# Tuning a minibinder against a Knr4/Smi1-like domain

A glutamate sits on a loop of our target, a Knr4/Smi1-like domain-containing protein, placing a negative charge right beside a patch of aromatic side chains. Across this mixed surface lies the second helix of a 92-residue minibinder. All structures here are models, and the effects on binding are computed estimates that no experiment has checked.

The target sequence: MSAPDALIPLLGQPSQRNIDTFETLERKWGVAFPREYVEFGRSYGDSTISEFIFVCGPKTLESYAERMSSRMERNPFVPRDFLPTKDGMLLWGNTVEGDQLFLVDRGNSEWNVAAFRRNWSDWYESELTLVEWLHLALTGQIASDWLPEWPKHHTLSPMED

The starting binder: RRRSFRELYAAAQAGDDEAFIELLRIFAAYVERKYGADVDLGDISLEDPADLERVVRFRIARRGQVLDLDLEEVREFLREYAEERLEMLDAR

Predicted structure:
Amino acid sequence: MSAPDALIPLLGQPSQRNIDTFETLERKWGVAFPREYVEFGRSYGDSTISEFIFVCGPKTLESYAERMSSRMERNPFVPRDFLPTKDGMLLWGNTVEGDQLFLVDRGNSEWNVAAFRRNWSDWYESELTLVEWLHLALTGQIASDWLPEWPKHHTLSPMED
Amino acid sequence: RRRSFRELYAAAQAGDDEAFIELLRIFAAYVERKYGADVDLGDISLEDPADLERVVRFRIARRGQVLDLDLEEVREFLREYAEERLEMLDAR
Repeated sequence: MSAPDALIPLLGQPSQRNIDTFETLERKWGVAFPREYVEFGRSYGDSTISEFIFVCGPKTLESYAERMSSRMERNPFVPRDFLPTKDGMLLWGNTVEGDQLFLVDRGNSEWNVAAFRRNWSDWYESELTLVEWLHLALTGQIASDWLPEWPKHHTLSPMED
Repeated sequence: RRRSFRELYAAAQAGDDEAFIELLRIFAAYVERKYGADVDLGDISLEDPADLERVVRFRIARRGQVLDLDLEEVREFLREYAEERLEMLDAR
């Protein structure tokens, strides 16, 4: 089962326009990204979910990581560096309220969602993969204390350009 | 302490400067990520409401173009953004 299949009821069918891939960046950074994240990027690209969650796809991941490295330097509430720093977490997105969303390699085949929560100034961790976390978060089953009430139907729109 | 977007917007409309500053942060983040822009809210921290009276410029740069907004223009764009977001949420 493709990783984004669980998200189709929430985000709709993927577009055929997602020809960009993470392969060049994985080679450049020397790391294989989590399979679910790669498949999300292939299916949905660089996207905004319900005008609240911004997901870095192949077009924006590198530039966003570069921008955030200068802005988040010495943030004491983020416990590890993030890619392209070696062995760093994967900064895969952010929210419109300034939360920063990571995937953390905990020695498993899939990485787990973590976050810097801006309004709490703290570090959130989970044992959920990207697709698991998105499914539960977007259906209001987790993280309702810091994520918004969602519209009845989520929207997915491209970021850019 | 934690307010919904609707509560935050209502407080800002009622003159709560801290709520207005938080809306500015949200707006700036939205513009930066959605449109690939770089937003400069001036040299003064938006953590101090008194600074709003001295800083009336928001500078948005995208693709070599710069939009320089005074405070009244920022309030107008923010209202449009907030009303659009509330309409999306109310479409439940």

That glutamate is the target's E51, and its nonpolar neighbors include F52, F54 and V96. Each design makes one substitution in the parent sequence, meaning the best binder so far.

## 1. Y30L

The binder's Y30, on helix 2, hydrogen-bonds to target E51 and rests against F54 and V96. Replacing it with leucine brings a large predicted loss. The model no longer places the binder with confidence, perhaps because leucine offers neither the ring nor the hydroxyl that let tyrosine meet a partly polar surface.

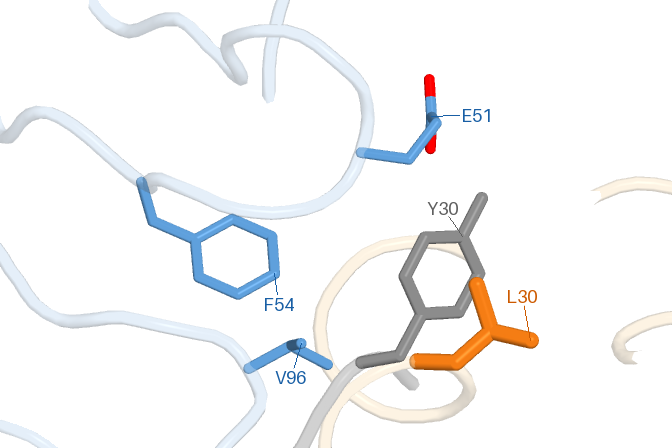
Y30L, with the old side chain in gray, the new one in orange, and target E51, F54 and V96 in blue. Here and below, any dashes link polar atoms that lie close in one sampled model; only those that persist from model to model count as bonds in the text.

## 2. R62Y

On the binder's second strand, R62 only grazes target E160 and D161. With tyrosine in its place, the prediction is essentially unchanged, and the parent sequence stays. Y62 lies against E160 and hydrogen-bonds to it, while binder R63 gains a salt bridge to the same glutamate. These added contacts bring no evident net benefit.

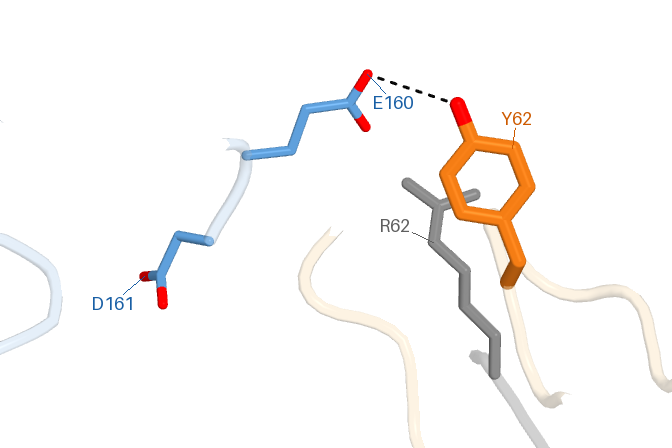
R62Y beside target E160 and D161.

## 3. R2E

R2, in the binder's N-terminal loop, has no consistent contact with the target in the starting model. Glutamate here is strongly disfavored by the calculation, and no reliable binding arrangement emerges. The parent's contacts do not explain this, though the nearby target acids E97 and D145 might repel a negative side chain.

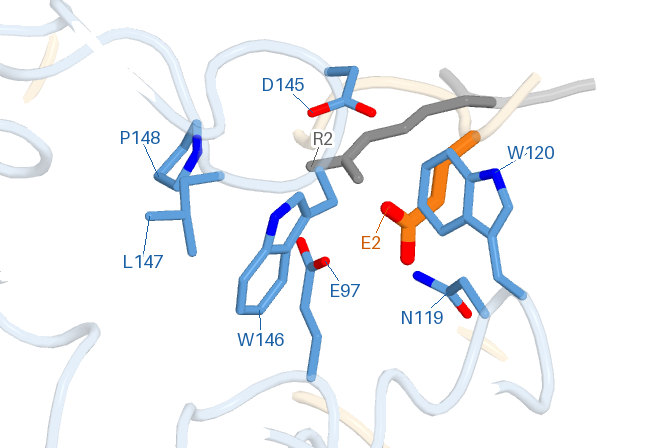
R2E with target E97, N119, W120 and D145 through P148.

## 4. R1L

Next door, leucine replaces binder R1, which brushes target W120. The calculation is about neutral, and the substitution is not kept. L1 finds no lasting partner, although the binder's R92 now leans on target K152. The slight contact with W120 seems to contribute little.

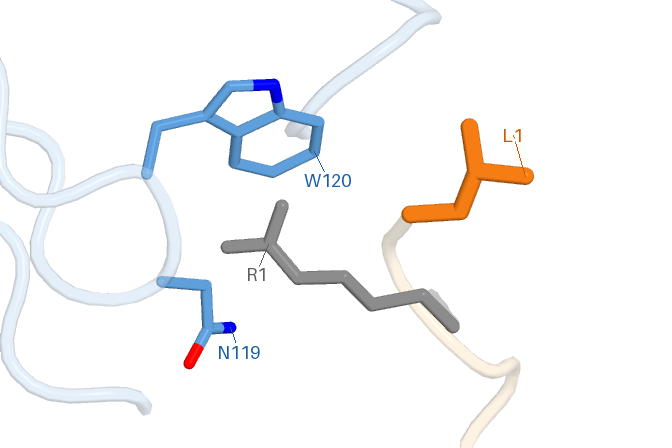
R1L near target N119 and W120.

## 5. R25K

The binder's R25, on helix 2, sits close to another positive charge, target R118. Changing it to lysine gives a predicted loss. K25 has no persistent contact with the target. Removing a close pairing of like charges might be expected to help, so the contacts leave this result unexplained.

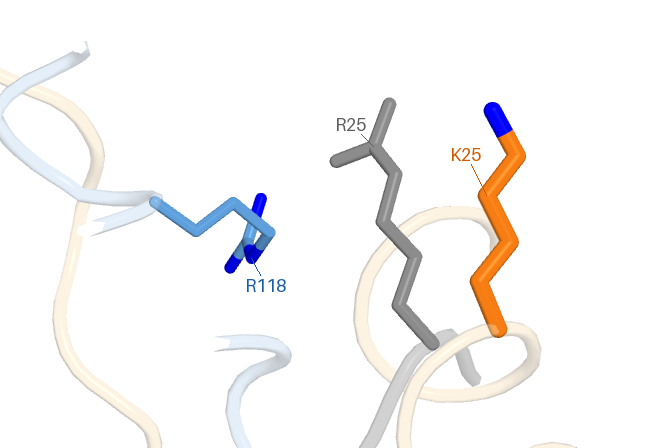
R25K and the target's R118.

## 6. K34R

K34, on the same binder helix, forms a salt bridge with target E51, a hydrogen bond with S157 and a backbone-to-backbone hydrogen bond with E160. The calculation disfavors arginine at this position. R34 keeps the backbone link and hydrogen-bonds to the backbone of target P158, but gives up E51 and S157. Lysine's compact amino group probably fits between those partners better than a broad guanidinium does.

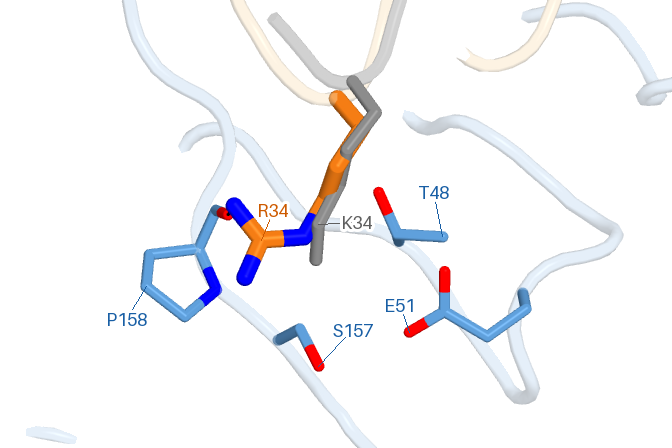
K34R among target T48, E51, S157 and P158.

## 7. Y30R

This design puts arginine in place of binder Y30, the tyrosine that contacts target E51, F54 and V96. The result is a large predicted loss, with the binder's placement left uncertain. Arginine could in principle pair with E51, but charge apparently cannot stand in for a phenol ring against the nonpolar patch.

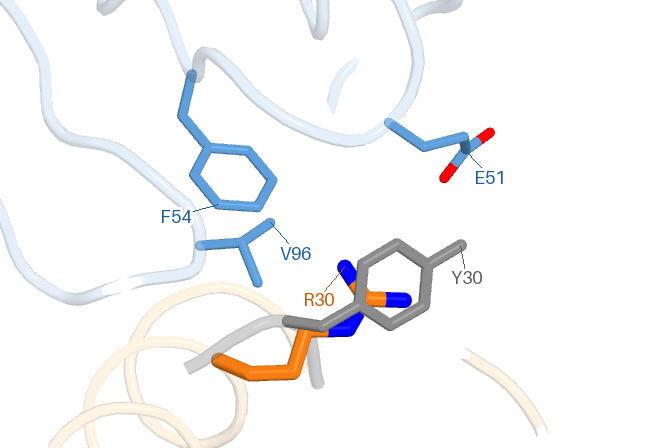
Y30R facing target E51, F54 and V96.

## 8. R62K

Binder R62, with its glancing approach to target E160 and D161, now becomes lysine. This yields a predicted gain, and R62K joins the parent sequence. K62 forms a salt bridge with E160. Arginine carries the same charge and tyrosine also reaches E160, so the advantage likely comes from having both a positive charge and a suitable geometry at this position.

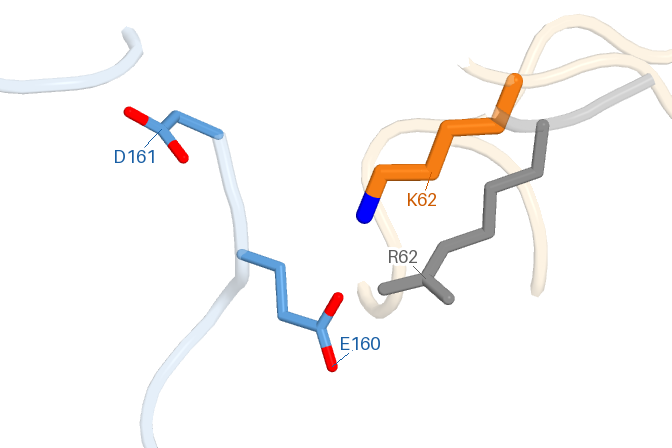
R62K alongside target E160 and D161.

## 9. Y35R

Y35, on binder helix 2, makes only marginal contact with target E160. Substituting arginine is heavily disfavored by the calculation. R35 does form a salt bridge with E160, but binder Y30 loses its packing against target F54. That may be a poor trade, especially as K62 already pairs with E160 in the parent sequence.

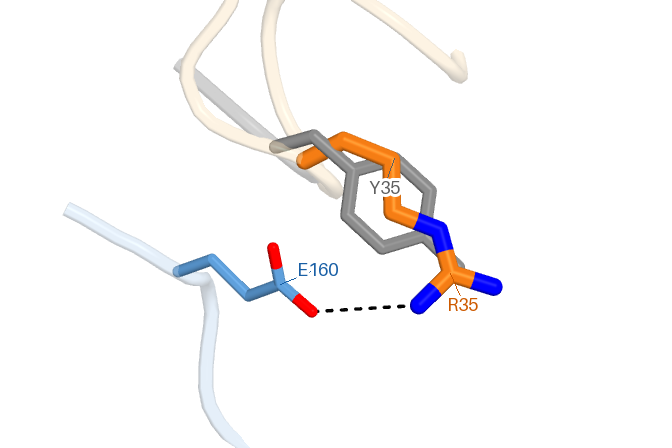
Y35R next to target E160.

## 10. R2I

In the model of the current parent sequence, binder R2 forms a salt bridge with target E97 and lies against W146 and P148. Exchanging it for isoleucine produces a large predicted loss, and the complex cannot be modeled with confidence. A short, branched hydrocarbon cannot make the salt bridge, which plausibly helps hold this loop in place.

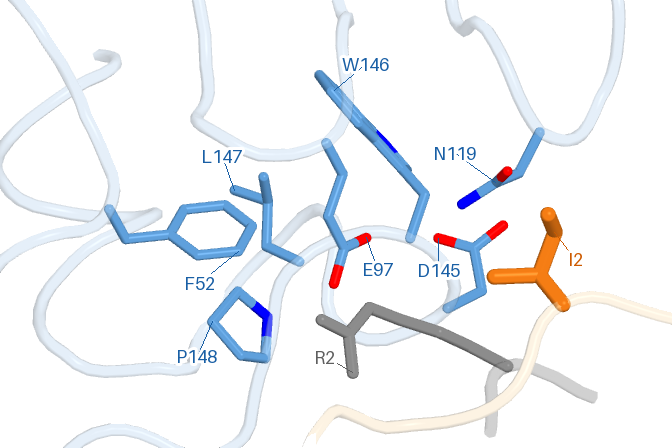
R2I with target F52, E97, N119 and D145 through P148.

## 11. I26M

On helix 2, the binder's I26 nestles against target V96 and E97. Methionine here is favored by the calculation, so I26M is carried forward with R62K. M26 touches the same residues, while new packing appears elsewhere: binder R2 meets target L147, and binder L89 meets target P151. The flexible, unbranched side chain may let the whole binder settle more closely.

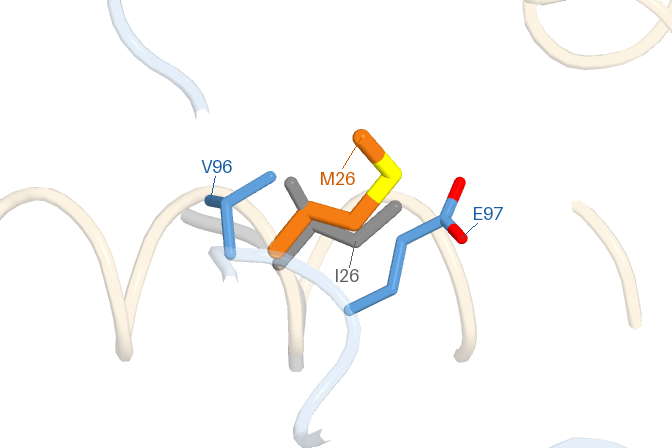
I26M against target V96 and E97.

## 12. R2M

Binder R2 now pairs with target E97, hydrogen-bonds to the backbone of W146, and runs along W146, L147 and P148. Putting methionine here leads to a large predicted loss, with no dependable pose. Methionine can mimic arginine's long nonpolar stem, which suggests that the missing piece is the charged, hydrogen-bonding tip.

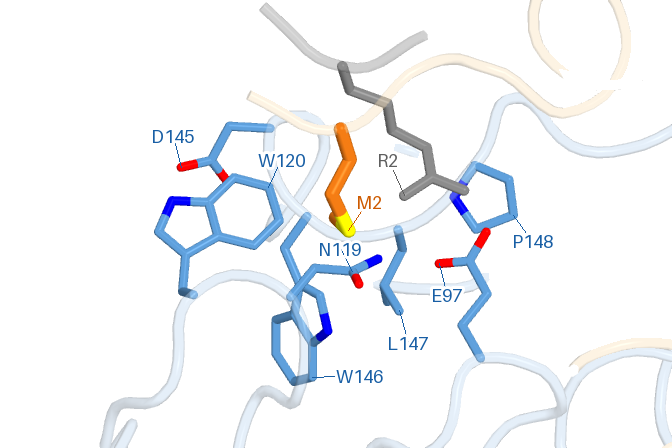
R2M near target E97, N119, W120 and D145 through P148.

## 13. Y30H

Histidine replaces binder Y30, which in this parent sequence hydrogen-bonds to target E51 and presses against E51 and F54. The calculation strongly disfavors the change and leaves the binding mode unresolved. Histidine is aromatic and can donate a hydrogen bond, but it may be too short to serve both target residues at once.

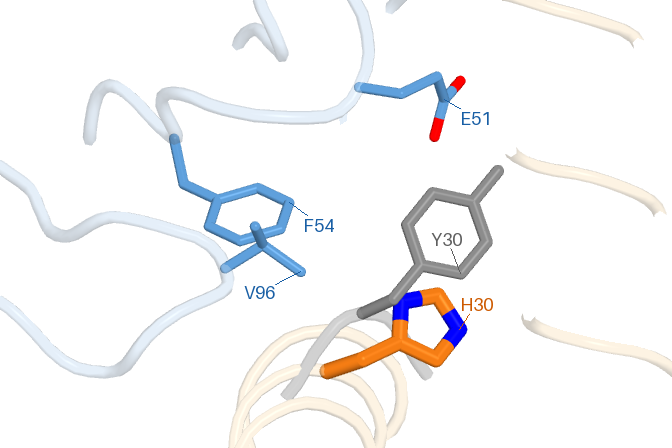
Y30H beside target E51, F54 and V96.

## 14. Y30N

The same binder tyrosine, with its contacts to target E51 and F54, becomes asparagine. A large predicted loss follows, and the model finds no convincing way to seat the binder. The small amide can form hydrogen bonds, but probably lacks the reach and packing surface needed here.

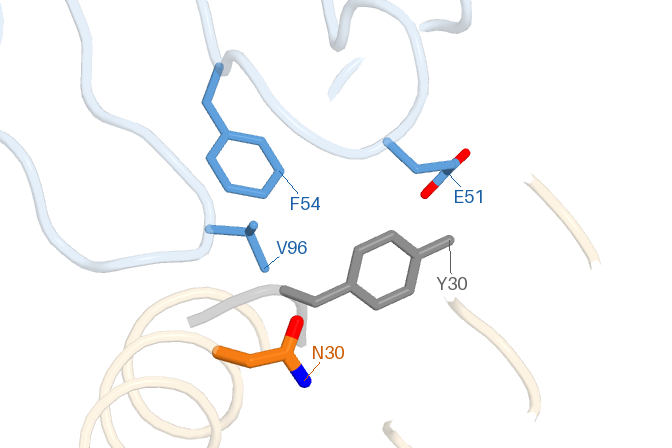
Y30N with target E51, F54 and V96.

## 15. R2F

Phenylalanine takes the place of binder R2, the partner of target E97 and the loop from W146 to P148. This design is sharply disfavored by the calculation, and its position on the target is uncertain. A ring might pack against tryptophan or proline, but like the other replacements here, it offers E97 no positive charge.

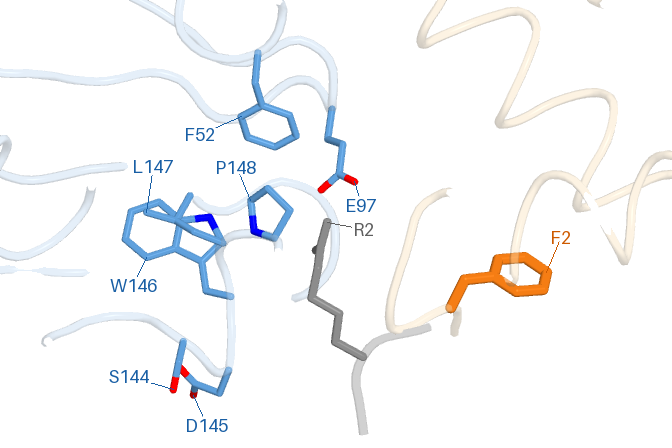
R2F among target F52, E97 and S144 through P148.

## What this target wants from a binder

The best sequence overall is design 11, which combines R62K and I26M for a large predicted gain over the start and has a confidently modeled interface.

The final binder: RRRSFRELYAAAQAGDDEAFIELLRMFAAYVERKYGADVDLGDISLEDPADLERVVRFRIAKRGQVLDLDLEEVREFLREYAEERLEMLDAR

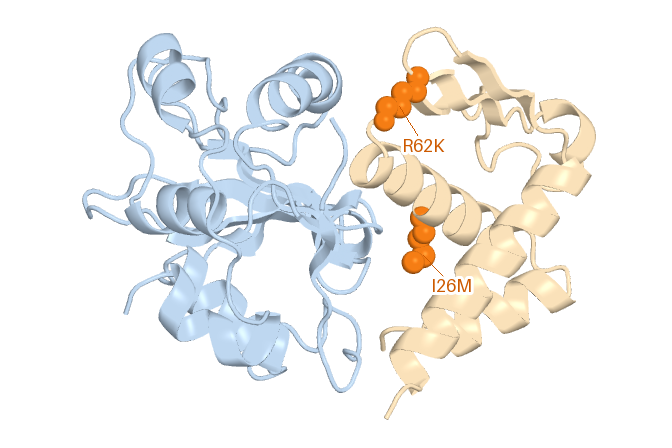
The final complex, with the target in pale blue, the binder in pale orange, and the side chains of binder M26 and K62 as orange spheres.

The predictions favor an interface centered on binder helix 2. They call for tyrosine at position 30 to span target E51 and F54, lysine at 34 to meet E51 and S157, and methionine over isoleucine at 26, against V96 and E97. Binder R33 also packs against target F54, Y64, N94 and M159, and binder E22 and E32 pair with target arginines, though no design tests these positions.

Outside that helix, the calculation prefers well-placed positive charges: arginine at binder position 2, between target E97 and the W146 loop, and lysine at 62, facing target E160. Binder position 1 appears more tolerant, accepting leucine with little change.

The models argue against removing the charge from binder R2, replacing Y30 with residues that copy only part of its chemistry, or gaining a salt bridge at 35 at the cost of central packing. They also warn against treating lysine and arginine as interchangeable, since they favor arginine at binder position 25 but lysine at 34 and 62.